# Shaping a minibinder for a DUF1579 protein

The target is a bacterial DUF1579 domain-containing protein.

Target sequence: MNEHRRVKPEVGSRDFDFEFGEWEVQHRTKRADGTWLEFSGTSVTRPTMDGMGNVEENRFHKPGGVTRGLALRTYDAKADLWAIWWVDGRDPHAALDPPVKGRFVEGVGTFYADNIVDGKTIRTRYIWSKITARTARWEQALSMDAGATWDTNWIMEFRRQ

Starting binder sequence: DDDDSDRERRLLRRIKRILRNIGLPDEFVEFLEARDSGDREKVQRLMSFFMSVFQFMARRHPNFDPEDFDLLDDFFDMVDDDDD

A model of the two together, with the target as the first chain:
Amino acid sequence: MNEHRRVKPEVGSRDFDFEFGEWEVQHRTKRADGTWLEFSGTSVTRPTMDGMGNVEENRFHKPGGVTRGLALRTYDAKADLWAIWWVDGRDPHAALDPPVKGRFVEGVGTFYADNIVDGKTIRTRYIWSKITARTARWEQALSMDAGATWDTNWIMEFRRQ
Amino acid sequence: DDDDSDRERRLLRRIKRILRNIGLPDEFVEFLEARDSGDREKVQRLMSFFMSVFQFMARRHPNFDPEDFDLLDDFFDMVDDDDD
Repeated sequence: MNEHRRVKPEVGSRDFDFEFGEWEVQHRTKRADGTWLEFSGTSVTRPTMDGMGNVEENRFHKPGGVTRGLALRTYDAKADLWAIWWVDGRDPHAALDPPVKGRFVEGVGTFYADNIVDGKTIRTRYIWSKITARTARWEQALSMDAGATWDTNWIMEFRRQ
Repeated sequence: DDDDSDRERRLLRRIKRILRNIGLPDEFVEFLEARDSGDREKVQRLMSFFMSVFQFMARRHPNFDPEDFDLLDDFFDMVDDDDD
């Protein structure tokens, strides 16, 4: 009788609830020479699949005009894992890459995928961190040496509208 | 002549530096380079690999990098100069 008034504290299905709603986003992306390019954008995340997933729409406000990207996330409760796919709005019919997968531990979300590119494994890492009611940070990095070193190439700083 | 060979050698050094800067291990760059004996062929192979990595990165990156565009122009100029 007692056990069903609440979900166990480690169920991760609500891990992305912090991101629901509308955000201003400051983007930083890294050039090949190591210098950084900055631009602004917006982000909107809404739940789907009765809370077992969500969709995030980004608008990137660049000098040449607005471009778009979409993240789809789903939670597998049995595995306690999220999967995250990315759709690049500049190439909307491109085949989707395999998703990054991961979870949150103590307020930090870490997600990985491996892809083989012309015979070389490239590992992608996402990190969500610095999460408050009004802010969040996301970053993407690549490793070409199986995770021994990482090159961060994109940072998003979220501020709630 | 010597100018063409110097240009190809300079481009070879440049592409190797870029590959190392994006984190490709020295051992792998040497592996790719060893497949060819001439500087032109080495540039072509390393550029082909770079193009594959660049396309992979571009799908998950909101901008093209202007520095990578300059490299592509230099590479295509090398190829066009030897056209026919």

All structures and changes in binding described here are computed predictions, not measurements.

## The third helix and its surroundings

The starting binder is our first working design. Its L24 rests on target K120 and M144, its F56 on target N115, V117 and I122, and its H61 on target T29 and N153. Does L24→M + F56→E + H61→V help, hurt, or make no difference?

The predicted effect is about neutral, so the working design stays. M24 only grazes target M144, and V61 keeps just a backbone hydrogen bond to target R90. E56 still lies against target V117 and I122, though near the like charge of D97. New contacts, including a salt bridge from binder E27 to target K120, may offset the losses.

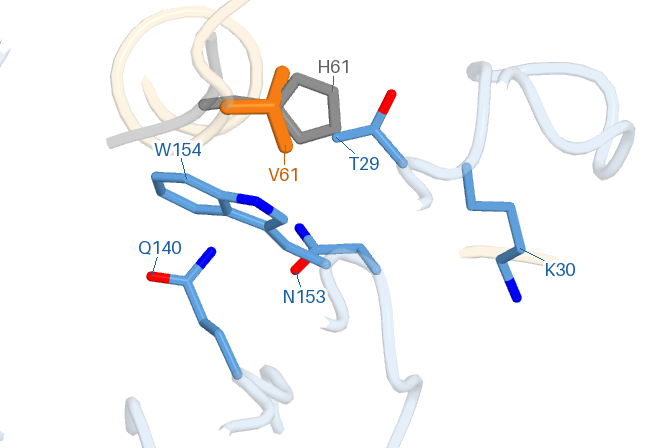
H61→V beside target T29, K30 and N153, with the old side chain gray, the new one orange and target residues blue. Throughout, dashed lines are the polar contacts of just the one model drawn; only those that persist from model to model count as bonds in the text.

Binder I22 touches target M144, and binder F49 touches target D118 and K120. In the loop after helix 3, binder P62 nestles among target T29, F39, F60 and W154. Is binding gained or reduced with I22→D + F49→Y + P62→R?

Predicted binding is greatly reduced, and the binder cannot be placed reliably. Forcing a long, charged arginine into an aromatic pocket is a plausible cause, although the other mutations may share the blame.

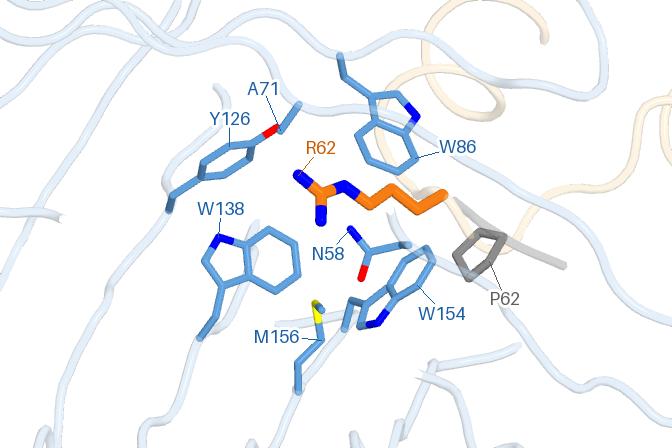
P62→R with target W86, Y126, W138 and W154.

Now change only binder I22, the helix 1 residue against target M144. Is the I22→K variant going to bind the target worse?

No, it is predicted to bind about equally, and it is not kept. K22 lies on target A32 instead, as does binder I18, which suggests that the original contact is dispensable.

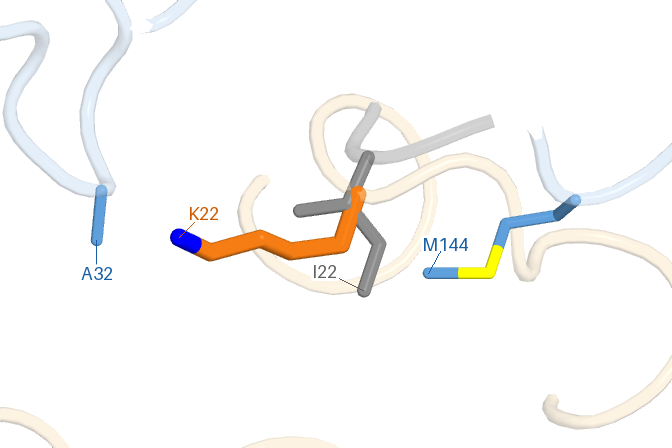
I22→K with target A32 and M144.

Next to F56 on the binder's helix 3, M57 leans on target L142, while binder D65 in the following loop meets target R31. How would you rate F56→E + M57→Y + D65→I: helpful, harmful or neutral?

It is very harmful in the prediction, leaving no dependable bound structure. F56→E was tolerated earlier in different company, so the bulky tyrosine, the loss of an acid beside target R31, or the combination may be responsible.

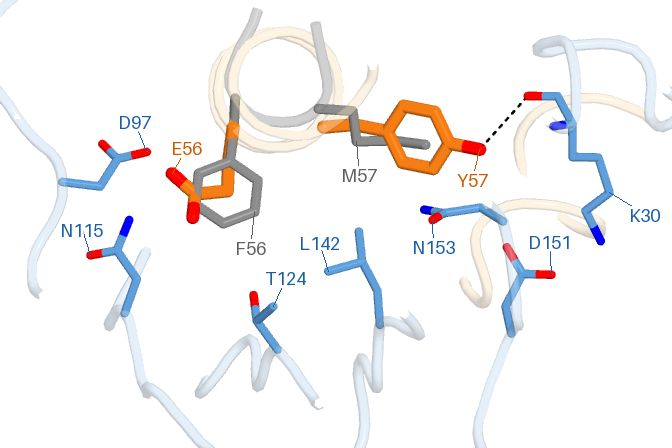
F56→E + M57→Y among target D97, N115, L142 and N153.

Binder A58 makes a backbone hydrogen bond to target R90, while binder L24 and F56 cover target residues that include M144 and V117. Does L24→Q + F56→L + A58→G strengthen or weaken binding?

It weakens modelled binding sharply, with no trustworthy pose to inspect. Glycine may loosen helix 3 just as the other mutations remove nonpolar surface, but their effects cannot be separated.

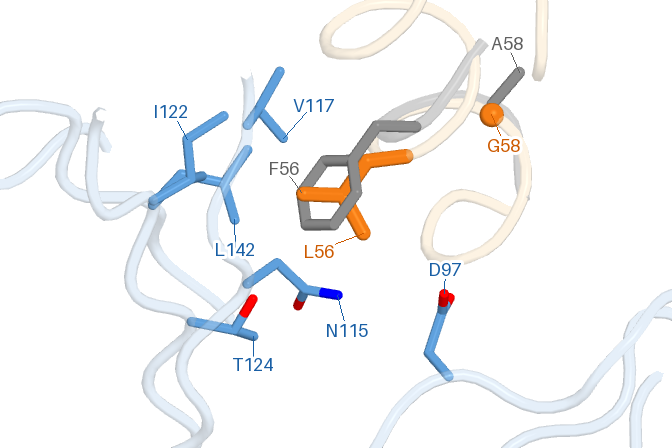
F56→L + A58→G near target D97, N115, V117 and I122.

On helix 4, binder E67 sits close to another acid, target D33. Binder I22 and F56 still touch target M144 and the V117 patch, respectively. Will the I22→L + F56→E + E67→N variant bind worse?

Yes, far worse by prediction, and its position on the target becomes uncertain. Any relief of repulsion is apparently outweighed. Perhaps E56 leaves the interface sensitive to other changes, though there are no contacts to confirm this.

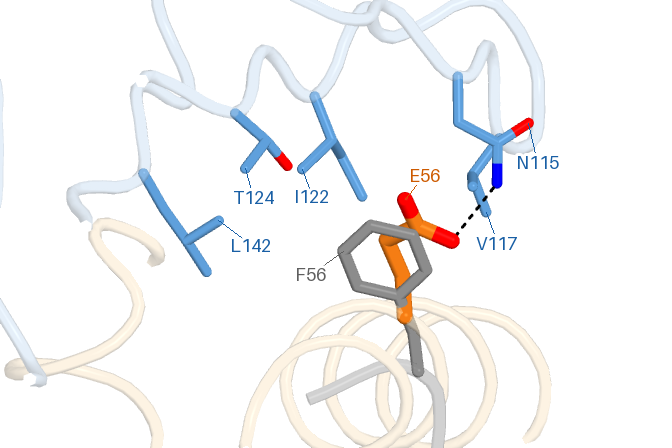
F56→E facing target N115, V117 and I122.

The working design is still the starting binder, with M57 against target L142. Does trimming this side chain with M57→A help, hurt, or do neither?

Neither, as computed binding hardly moves. A57 only brushes target L142, so a long side chain seems unnecessary here.

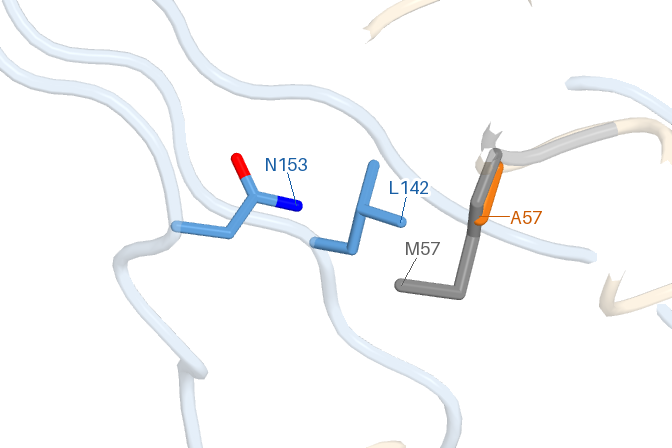
M57→A beside target L142 and N153.

Binder D2, at the start of helix 1, has no lasting contact with the target. Is binding gained or reduced with D2→E?

It is predicted to be essentially unchanged. E2 finds no steady partner either, as one might expect when one acid replaces another away from the interface.

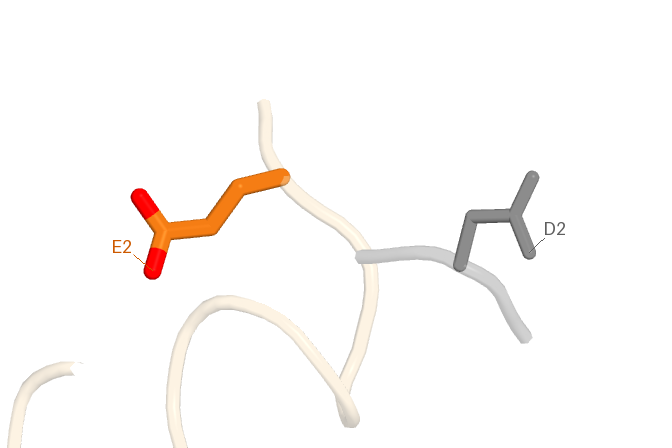
D2→E, with the old binder overlaid on the new pose and no target residue near enough to draw.

Return to binder F56, which lies across target N115, V117 and I122. Is the F56→P variant going to bind worse?

Yes, predicted binding falls steeply, and no reliable complex emerges. Proline removes the aromatic ring and lacks the backbone NH that a helix uses for hydrogen bonding. Since glutamate was once tolerated here, distortion of helix 3 is a likelier explanation than loss of the ring alone.

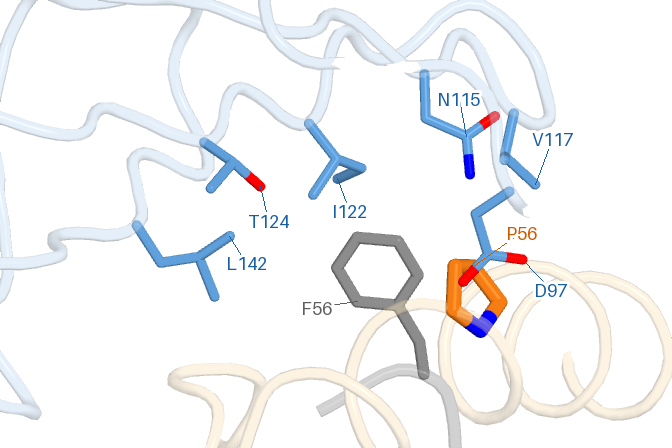
F56→P with target N115, V117, I122 and T124.

## Around target D97 and D118

At the end of helix 3, binder R60 lies against target D97, forms a salt bridge with it, and makes a backbone hydrogen bond to target Q140. Would you call R60→Q helpful, harmful or neutral?

It is predicted to help, and Q60 enters the working design. The glutamine hydrogen-bonds to target D97 and keeps the backbone bond. Binder I18 gains contact with target A32, while at target K120 a salt bridge from binder E27 replaces packing by binder F28.

Those outlying shifts also appeared in neutral designs, so the benefit may be local. Binder R59 already pairs with target D97, and a smaller, uncharged neighbour may fit better than a second arginine.

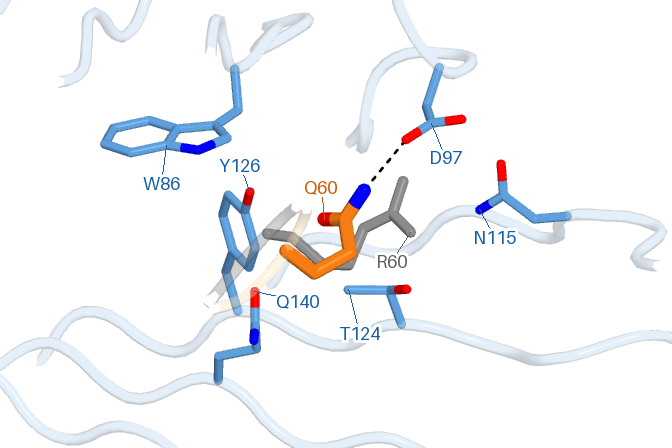
R60→Q among target W86, D97, T124 and Q140.

Binder L24 rests on target K120 and M144. On helix 3, binder S48 and S52 skim target D118, with S52 also grazing target V117. Is binding gained or reduced with L24→E + S48→A + S52→N?

It is reduced in the prediction, so these mutations are dropped. N52 gains packing and a hydrogen bond with target D118, which A48 still hardly reaches. E24 keeps target M144 but loses K120. The cost of shielding polar groups from water may exceed the value of the new bond, though no mutation is isolated.

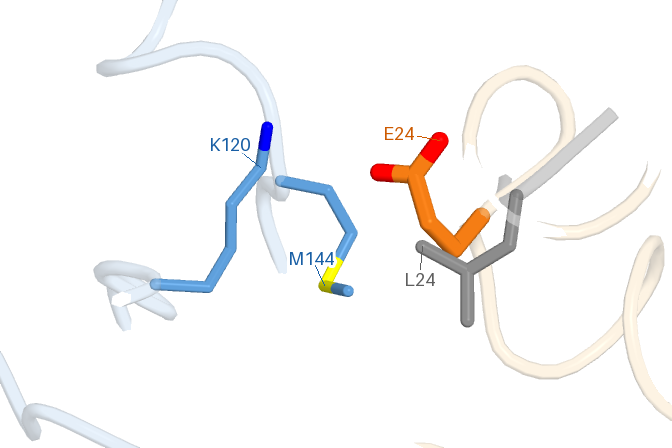
L24→E beside target K120 and M144.

## The binding loop and the target's T29 to F39 stretch

Binder R17 on helix 1 just reaches target D33. In the loop, binder H61 touches target T29 and N153 and bonds to the backbones of target K30 and N153. Binder N63 touches target F39 and hydrogen-bonds to target K62. Will the R17→K + H61→N + N63→A variant bind worse?

No, it is predicted to bind better, and all three mutations join the working design. K17 settles against target D33, N61 retains hydrogen bonds with target K30 and R90, and A63 tucks against target T29, R31 and L37. Binder N21 gains contacts with target R31 and A32, although binder Q60 loses its bond to target D97. Smaller loop residues may allow a closer fit along this stretch, but the credit belongs to the set.

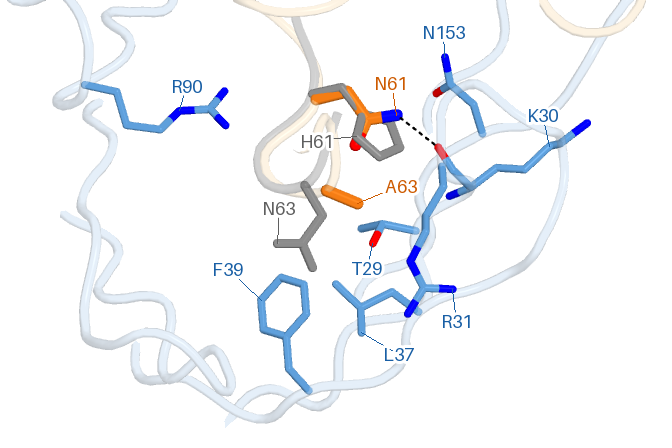
H61→N + N63→A with target T29, K30, R31, L37 and R90.

Binder N21 now hydrogen-bonds to the backbones of target R31 and A32 and lies along target A32, D33 and G34. Does N21→I help, hurt, or leave things level?

It hurts predicted binding and is discarded. I21 still touches target D33 and G34, but its side chain cannot form hydrogen bonds, which probably explains the decline. Binder K17 and F54 also lose their contacts with target D33 and A32, respectively.

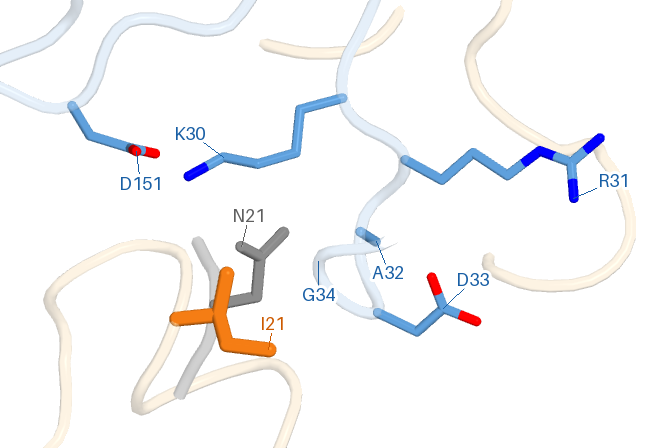
N21→I alongside target R31, A32, D33 and G34.

Binder N21 thus keeps its bonds to the target's backbone. Binder V53 touches target I122, and binder D3 has no steady partner. Does binding rise or fall with D3→S + N21→S + V53→M?

Neither, according to the prediction, so the working design stands. S21 hydrogen-bonds to the backbones of target A32 and G34, M53 spreads over target V117, I122 and M144, and S3 remains free. Serine may preserve the polar role that isoleucine could not, although methionine could be masking a loss.

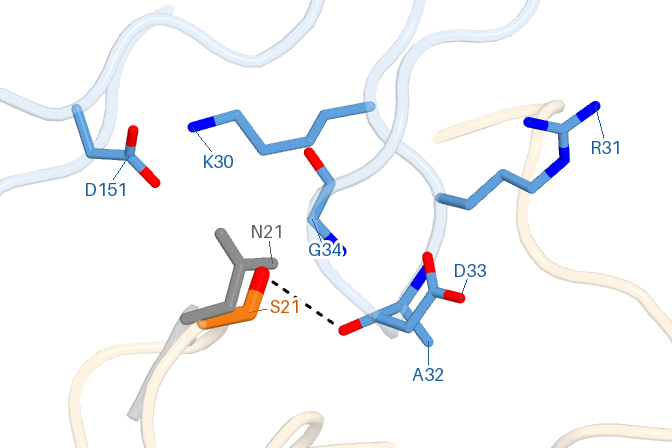
N21→S near target R31, A32, D33 and G34.

Binder P62 occupies the pocket of target T29, F39, F60 and W154, with backbone hydrogen bonds to target K62 and R90. Is the P62→I variant going to bind worse?

No, modelled binding is about equal, and proline stays. I62 keeps all three aromatic contacts and both backbone bonds. The pocket seems to welcome a nonpolar side chain without requiring the proline ring, which also fits the poor showing of the design with arginine here.

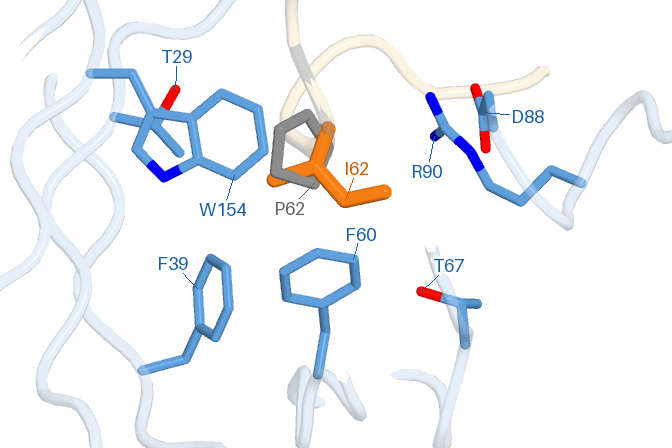
P62→I among target F39, F60, R90 and W154.

Binder A63 sits against target T29, R31 and L37. How does A63→S rate: a help, a hindrance or neutral?

It is computed to be roughly neutral and is not adopted. S63 hydrogen-bonds to target T29 and still touches target L37, while binder N21 trades its bonds to target R31 and A32 for one to target D33. Either small side chain appears to fit.

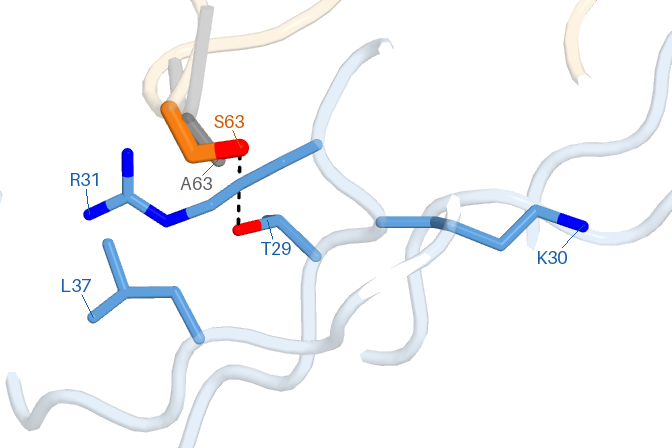
A63→S beside target T29, R31 and L37.

## The interface as a whole

The best design carries R17→K + R60→Q + H61→N + N63→A. It is predicted to bind far better than the starting binder, with a confidently modelled interface.

Final binder sequence: DDDDSDRERRLLRRIKKILRNIGLPDEFVEFLEARDSGDREKVQRLMSFFMSVFQFMARQNPAFDPEDFDLLDDFFDMVDDDDD

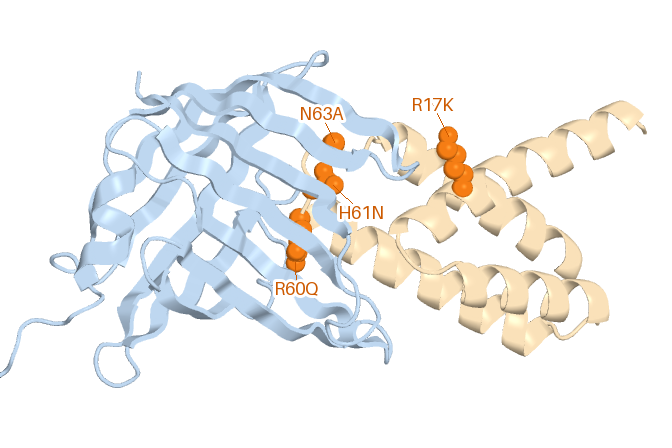
The final complex, with the target pale blue, the binder pale orange and side chains that differ from the start as orange spheres.

The predictions favor an intact helix 3 that lays nonpolar binder residues F49, V53 and F56 on the target's N115 to I122 stretch. Near target D97, they favor a salt bridge from binder R59 with an uncharged glutamine at position 60.

In the binder's loop, they favor proline or isoleucine at 62 for the target's aromatic pocket, and alanine or serine at 63. N61, like K17 on helix 1, belongs to the favored combination but was never tried alone. Binder position 21 appears to need a small polar side chain that can hydrogen-bond to the target's backbone.

The predictions argue against proline at binder position 56 and isoleucine at 21. Less certainly, because the mutations came in groups, they discourage glycine at 58, tyrosine at 57 and charges at 24, 56 or 62.